# A nanobody against an HxlR-family regulator, substitution by substitution

The surface covered by this nanobody was largely helical, with exposed leucine, alanine and aromatic side chains lying among glutamines and charged residues. It belonged to an HxlR-family DNA-binding transcriptional regulator from Pseudomonadota. Every structure and every effect on binding described here was computed rather than measured.

Target sequence: MQGPDGTHCPQCGQINEVLSRVGDRWSVLIVFSLLSGKMRFNELKRQLGISQRMLSLSLRHMERDGLVSRTQYPTIPPKVEYALTDLGLSFAGPVKGMAQWALDNLTTIDSARTAFDAEQGEEA

Starting nanobody, 115 residues: QLQLVESGGGLVQAGGSMRLSCAASRNIPLFLMGWHRQAPGKQRELVAKIMLELTGYADSVKGRFTISRDNTKNTVYLQMNSLKVEDTAVYYCAASSLNSGESYWGQGTQVTVSS

Numbering runs sequentially along each chain and follows no antibody scheme. In the starting model, the binder's CDR1 loop placed P29 against target Q47, L30 against target F32, Q47 and L48, and L32 against target L103. In CDR2, K49 met target L103, M51 touched target A99, L52 rested on target F32, E53 paired with target K96, and L54 covered target A99 and Q100. CDR3 contributed N99, beside target R25.

Each trial was built on the best design so far, the incumbent, and compared with it.

## Trial 1: N99W

What N99W did to predicted binding was weaken it. The CDR3 asparagine had hydrogen-bonded to target R25 and the backbone of target L48, while lying against target W26 and L29. The variant could not be placed reliably, so it is only an inference that tryptophan was too bulky here. The starting design remained the incumbent.

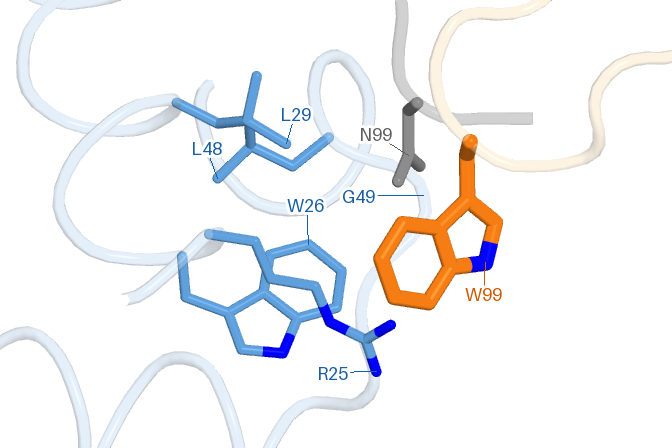
N99W beside target R25, W26, L29 and L48, with the old side chain in gray, the new one in orange and target residues in blue. Here and below, any dashes link polar atoms that lie close in one sampled model; the description keeps to bonds found in a majority of the models.

## Trial 2: L54T

Our calculations indicated that L54T disfavored complex formation, and it was dropped. In CDR2, leucine had covered target A99 and Q100. No dependable pose emerged with threonine, but a shorter, more polar side chain would plausibly bury less of that helix.

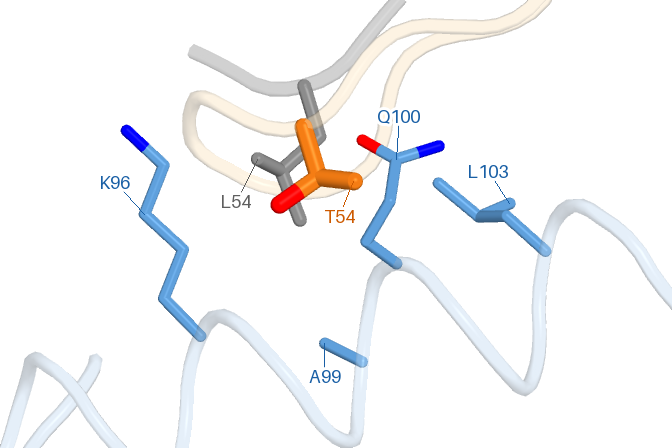
L54T beside target K96, A99, Q100 and L103.

## Trial 3: L30H

The modelled interface of L30H was likely worse than the incumbent's. The CDR1 leucine had nestled against target F32, Q47 and L48, and the variant's placement was uncertain. A flat, polar imidazole probably suited this mostly nonpolar patch less well. Leucine stayed.

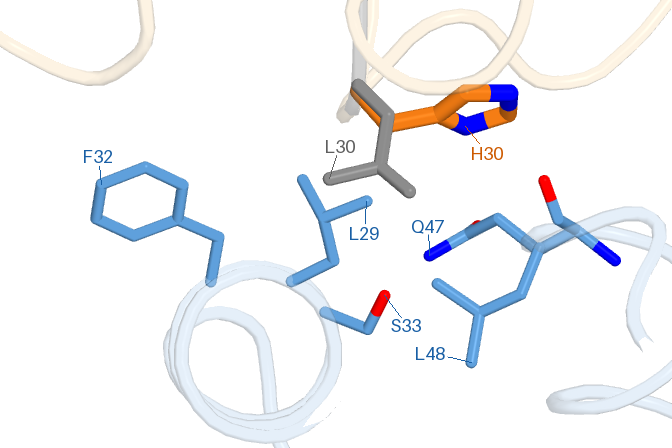
L30H, laid onto the earlier design's pose, near target F32, Q47 and L48.

## Trial 4: N99V

The N99V mutant was expected to bind the target more avidly than the incumbent. Valine kept the hydrogen bond from the binder's backbone to target R25 and packed against target L48, giving up asparagine's other hydrogen bonds and its contacts with target W26 and L29. A buried amide must repay the cost of leaving water, so a compact hydrocarbon may have been the better bargain despite making fewer bonds. N99V became the incumbent.

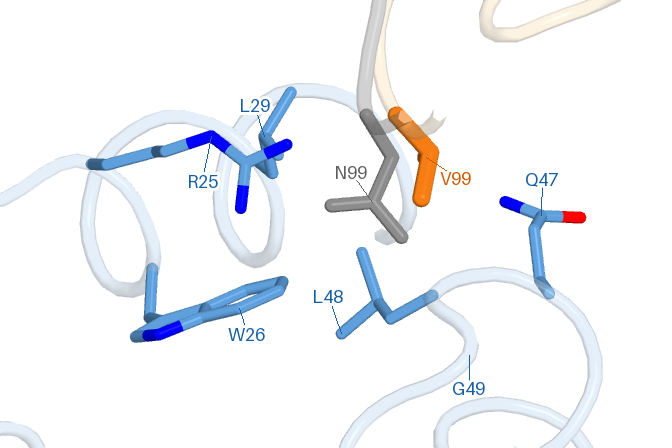
N99V among target R25, W26, L29 and L48.

## Trial 5: L52T

Predicted binding under L52T was impaired. The CDR2 leucine had rested on target F32. Threonine touched both target F32 and L35, and binder N71 gained a hydrogen bond to target S36. These additions do not explain the decline, although leucine may have covered the aromatic ring more effectively. The substitution was not kept.

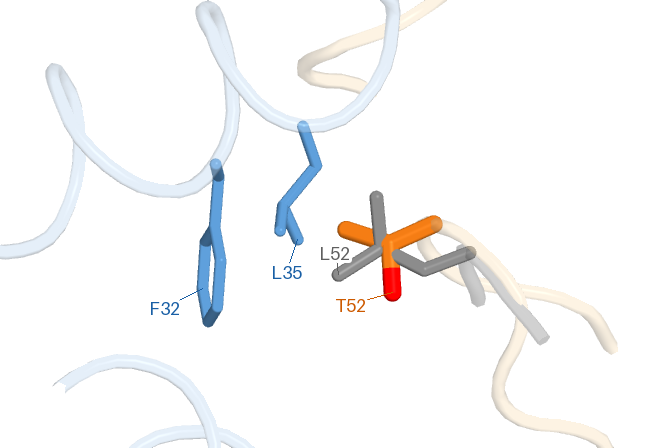
L52T beside target F32 and L35.

## Trial 6: V99K

V99K greatly weakened predicted binding. Valine had sat against target L48 with its backbone bonded to target R25, whereas the lysine variant had no trustworthy pose. A long, positive side chain was probably hard to accommodate between a leucine and an arginine. Valine stayed.

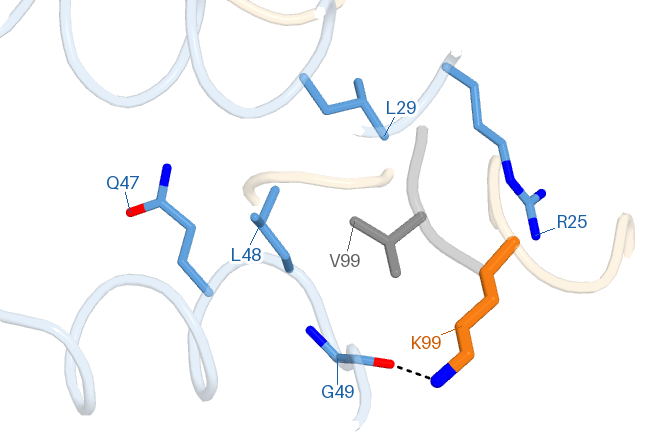
V99K near target R25, L29 and L48.

## Trial 7: L30K/M51D

Our calculations indicated that L30K/M51D strongly disfavored complex formation, and the pair was discarded. Binder L30 had contacted target F32, Q47 and L48, while binder M51 lay on target A99 and L103. The new contacts could not be established. Both substitutions brought charge to largely nonpolar sites, and either or both could have been responsible.

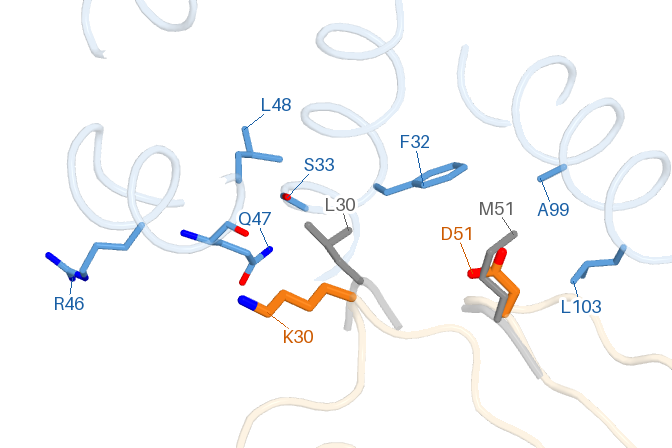
L30K/M51D, laid onto the earlier design's pose, with target F32, Q47, L48, A99 and L103.

## Trial 8: M51G

For M51G, the computed interface was likely far worse than the incumbent's, so methionine stayed. Glycine removed the side chain that had reached target A99 and L103, and no convincing arrangement of the complex remained. Lost packing and a more flexible CDR2 backbone were both plausible causes.

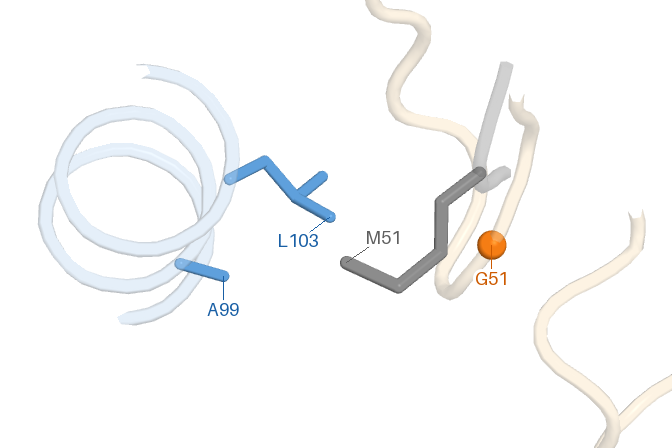
M51G beside target A99 and L103.

## Trial 9: L30N

The L30N mutant was expected to bind far less avidly than the incumbent and was set aside. Its pose was unresolved, leaving open what became of leucine's contacts with target F32, Q47 and L48. Because asparagine is branched like leucine and only somewhat smaller, the result suggested that nonpolar character mattered here.

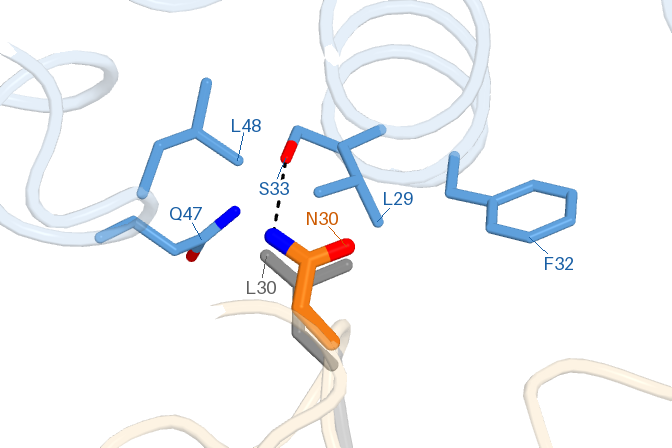
L30N near target F32, S33, Q47 and L48.

## Trial 10: L30I/G101D

Modelled binding under L30I/G101D was impaired, and neither substitution was kept. Isoleucine retained target Q47 and L48 but lost target F32, while binder V99 gained contact with target W26. Position 101 in CDR3 had no persistent target contact as either glycine or aspartate. The cost could have come from the lost aromatic contact or from an indirect effect on CDR3, and this trial could not separate them.

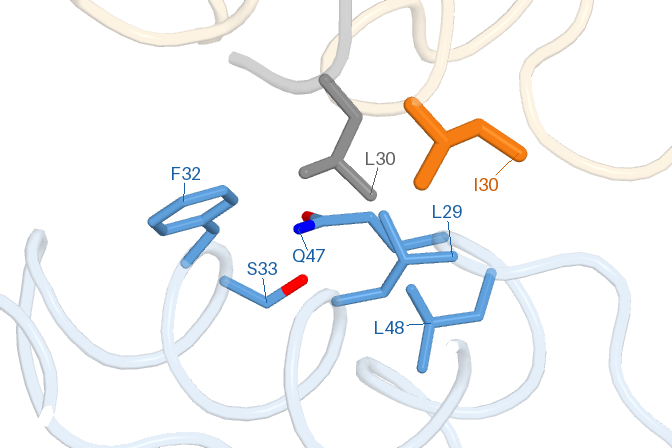
L30I near target F32, Q47 and L48.

## Trial 11: T55N/V99M

What T55N/V99M did to predicted binding was weaken it severely. Binder T55 had made a backbone hydrogen bond to target Q100, and binder V99 had engaged target R25 and L48. The variant could not be positioned with confidence and was dropped. Methionine's length fitted the idea of limited room at position 99, but T55N might have shared the blame.

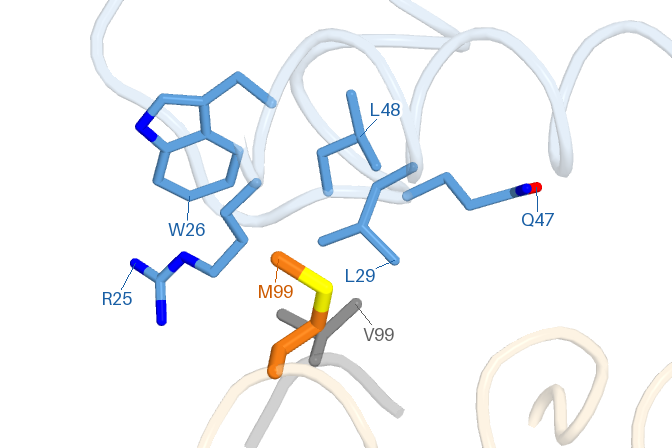
V99M among target R25, W26, L29 and L48.

## Trial 12: V99Y

Our calculations indicated that V99Y strongly disfavored complex formation. Valine's fit against target R25 and L48 gave way to an uncertain pose, and the incumbent stood. Taken with tryptophan, lysine and methionine, tyrosine suggested that this site excluded large side chains whatever their chemistry.

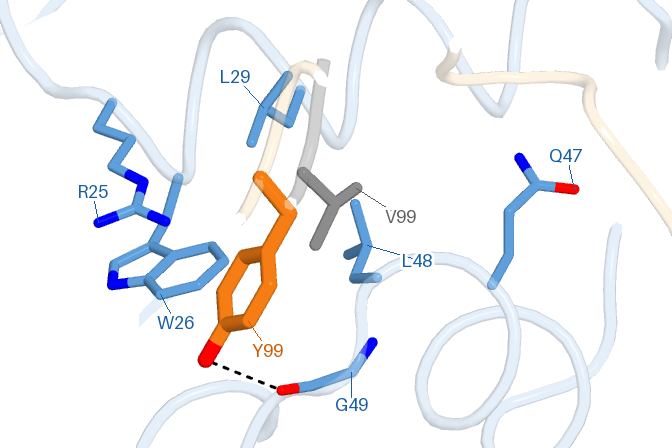
V99Y beside target R25, W26, L29 and L48.

## Trial 13: L30I/E53D

The modelled interface of L30I/E53D was likely about equal to that of the incumbent, which was retained. Isoleucine again held target Q47 and L48 and lost target F32, this time also touching target S33. In CDR2, aspartate preserved glutamate's salt bridge to target K96. Either both conservative substitutions were tolerated, or one offset the other.

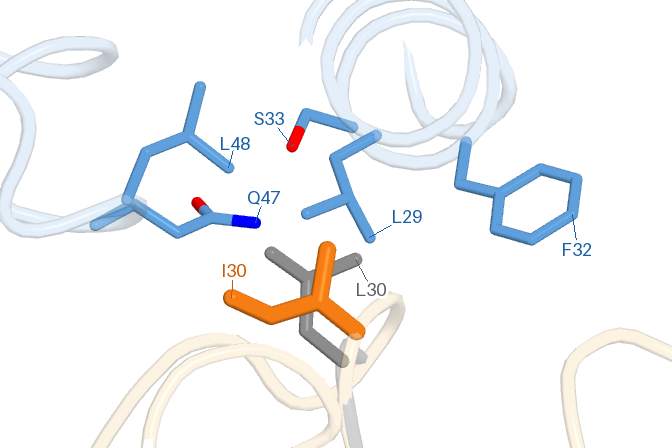
L30I with target F32, S33, Q47 and L48.

## Trial 14: G56Y

The G56Y mutant was expected to bind more avidly than the incumbent. Glycine at this CDR2 position had made no lasting target contact, whereas tyrosine lay against target D104. The hydrogen bond from binder K49 to the backbone of target L103 disappeared, but the surface newly covered by the ring may have outweighed that loss. G56Y was carried forward alongside N99V.

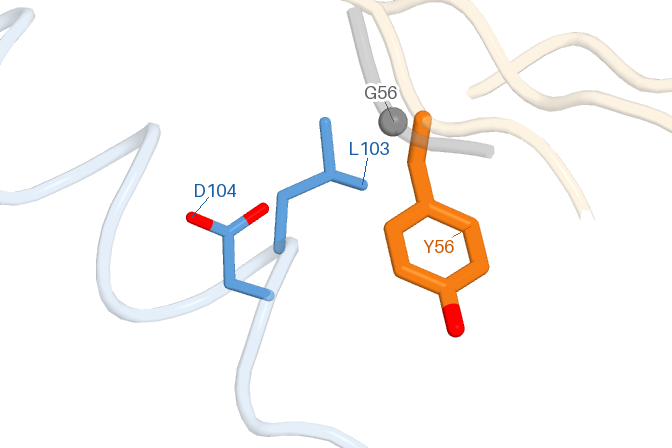
G56Y beside target L103 and D104.

## Trial 15: M51L/E53D

Predicted binding under M51L/E53D was improved. By now binder M51 only grazed target A99, and its leucine replacement just brushed target L103. Aspartate maintained the salt bridge to target K96, and in CDR3, L98 gained contact with target F32. Such modest local changes hinted that the binder had settled differently as a whole, though neither substitution could be credited alone. Both joined the incumbent.

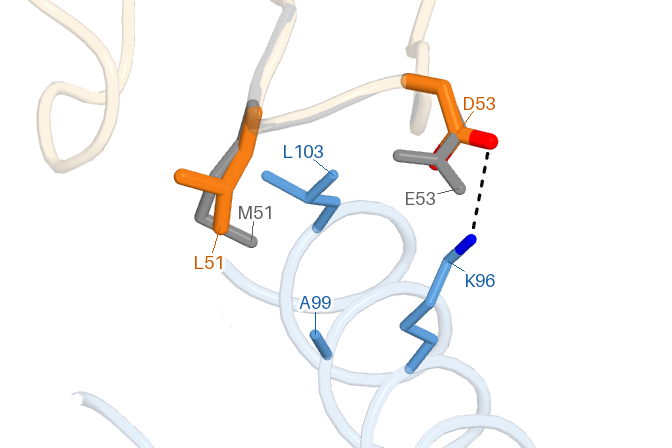
M51L/E53D near target K96, A99 and L103.

## Trial 16: P29A/L30R

P29A/L30R sharply weakened predicted binding and was rejected. Alanine kept proline's contact with target Q47, but arginine lay on target L48, whereas the incumbent's leucine touched target F32 and Q47. CDR3 was affected too: binder L98 lost target F32, and binder V99 exchanged target L48 for W26. Reduced coverage of target F32 was a plausible cause, though losing proline's rigidity might also have mattered.

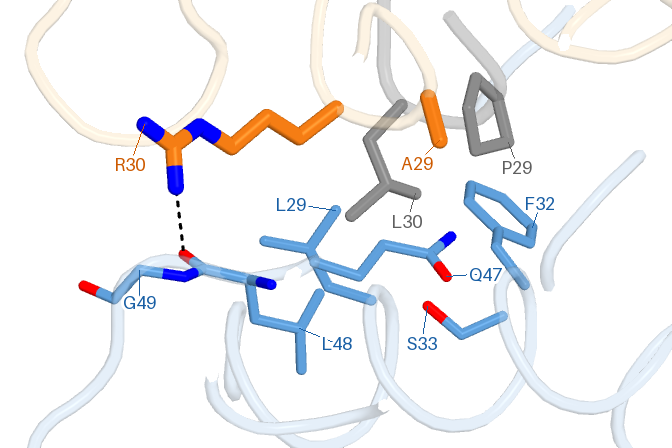
P29A/L30R near target F32, Q47 and L48.

## Trial 17: P29S/L52W

Our calculations indicated that P29S/L52W disfavored complex formation. Serine replaced proline's packing against target Q47 with a hydrogen bond, and tryptophan, like leucine, rested on target F32. Binder L30 gained target L48 and binder L54 gained target L103, but binder L98 lost target F32. The larger ring or a looser CDR1 may have disturbed the fit, though the contacts gave no clear answer. The incumbent was unchanged.

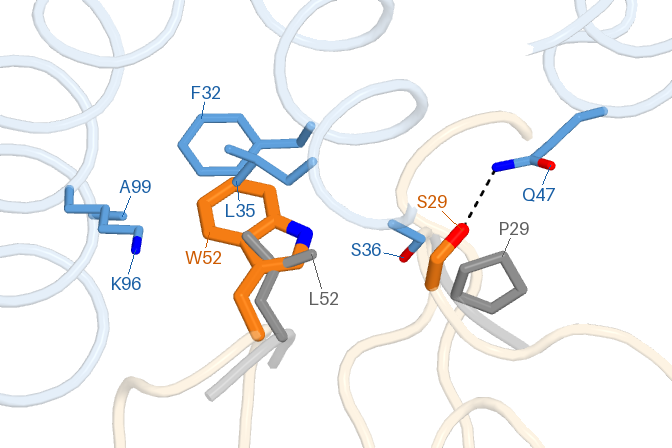
P29S/L52W with target F32, L35, S36 and Q47.

## Trial 18: L54D

For L54D, the computed interface was likely far worse than the incumbent's. Leucine had spanned target K96, A99 and Q100, and the aspartate variant yielded no reliable pose. Although a nearby lysine might seem to invite an acid, that residue already had a partner in binder D53. As with threonine, the loss of nonpolar coverage was the probable cost. Leucine stayed.

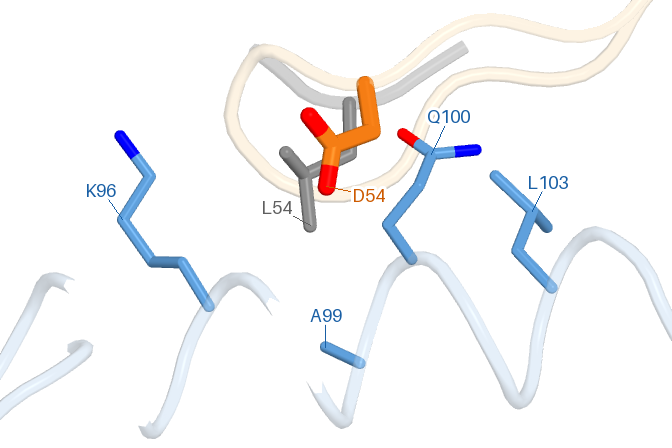
L54D beside target K96, A99, Q100 and L103.

## Trial 19: L30Y

The L30Y mutant was expected to bind far less avidly than the incumbent and was not kept. Tyrosine hydrogen-bonded to target S33 and Q47 and packed against both, as well as target L48. However, it gave up leucine's contact with target F32, and binder P29 lost target Q47. The new polar bonds apparently could not compensate for the altered seating of CDR1.

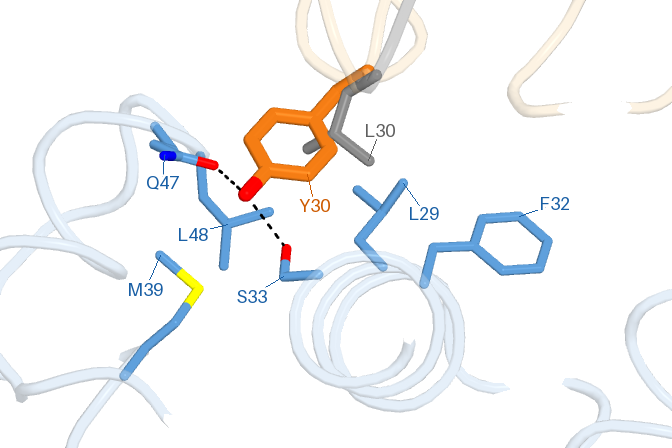
L30Y among target F32, S33, Q47 and L48.

## The resulting design

The best design overall was the incumbent established in trial 15, carrying M51L/E53D/G56Y/N99V. It was predicted to bind far better than the start, and its interface was modelled with moderate confidence.

Final sequence: QLQLVESGGGLVQAGGSMRLSCAASRNIPLFLMGWHRQAPGKQRELVAKILLDLTYYADSVKGRFTISRDNTKNTVYLQMNSLKVEDTAVYYCAASSLVSGESYWGQGTQVTVSS

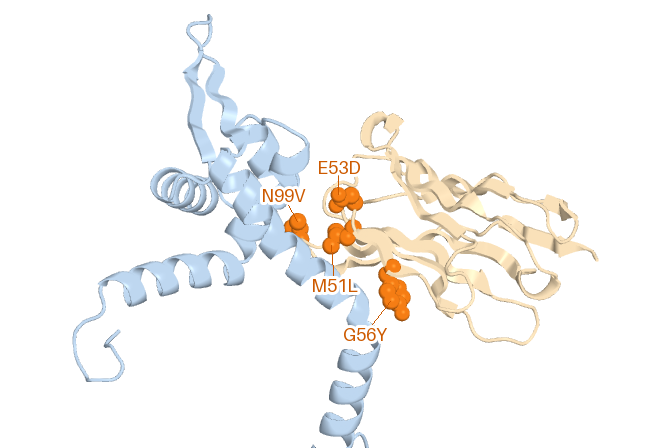
The whole final complex, with the target in pale blue, the binder in pale orange and the side chains of M51L/E53D/G56Y/N99V as orange spheres.

## What this target wants from a binder

The predictions favored well-fitted aliphatic side chains around target F32, which binder L30, L52 and L98 all contacted in the final model, with binder P29 alongside on target Q47. Nothing tried surpassed leucine at binder position 30 or 52, although isoleucine at 30 was tolerated in one pairing. At binder position 99 they favored compact valine, packed against target L48 with its backbone bonded to target R25.

Along the helix from target K96 to D104, the favored binder had an acid at position 53 for target K96, leucine at 54 over target A99 and Q100, and tyrosine at 56 against target L103 and D104. Binder L32 also touched target L103, and binder T55 made a backbone hydrogen bond to target Q100, though neither was tested alone. A nonpolar side chain was preferred at binder position 51, even when its direct contact was light.

The predictions argued against large side chains at binder position 99, polar, charged or aromatic ones at 30, glycine at 51, threonine at 52, and short polar or acidic ones at 54. Several variants gained hydrogen bonds and still ranked lower, so on this surface the calculations appeared to reward nonpolar fit more than additional polar contacts.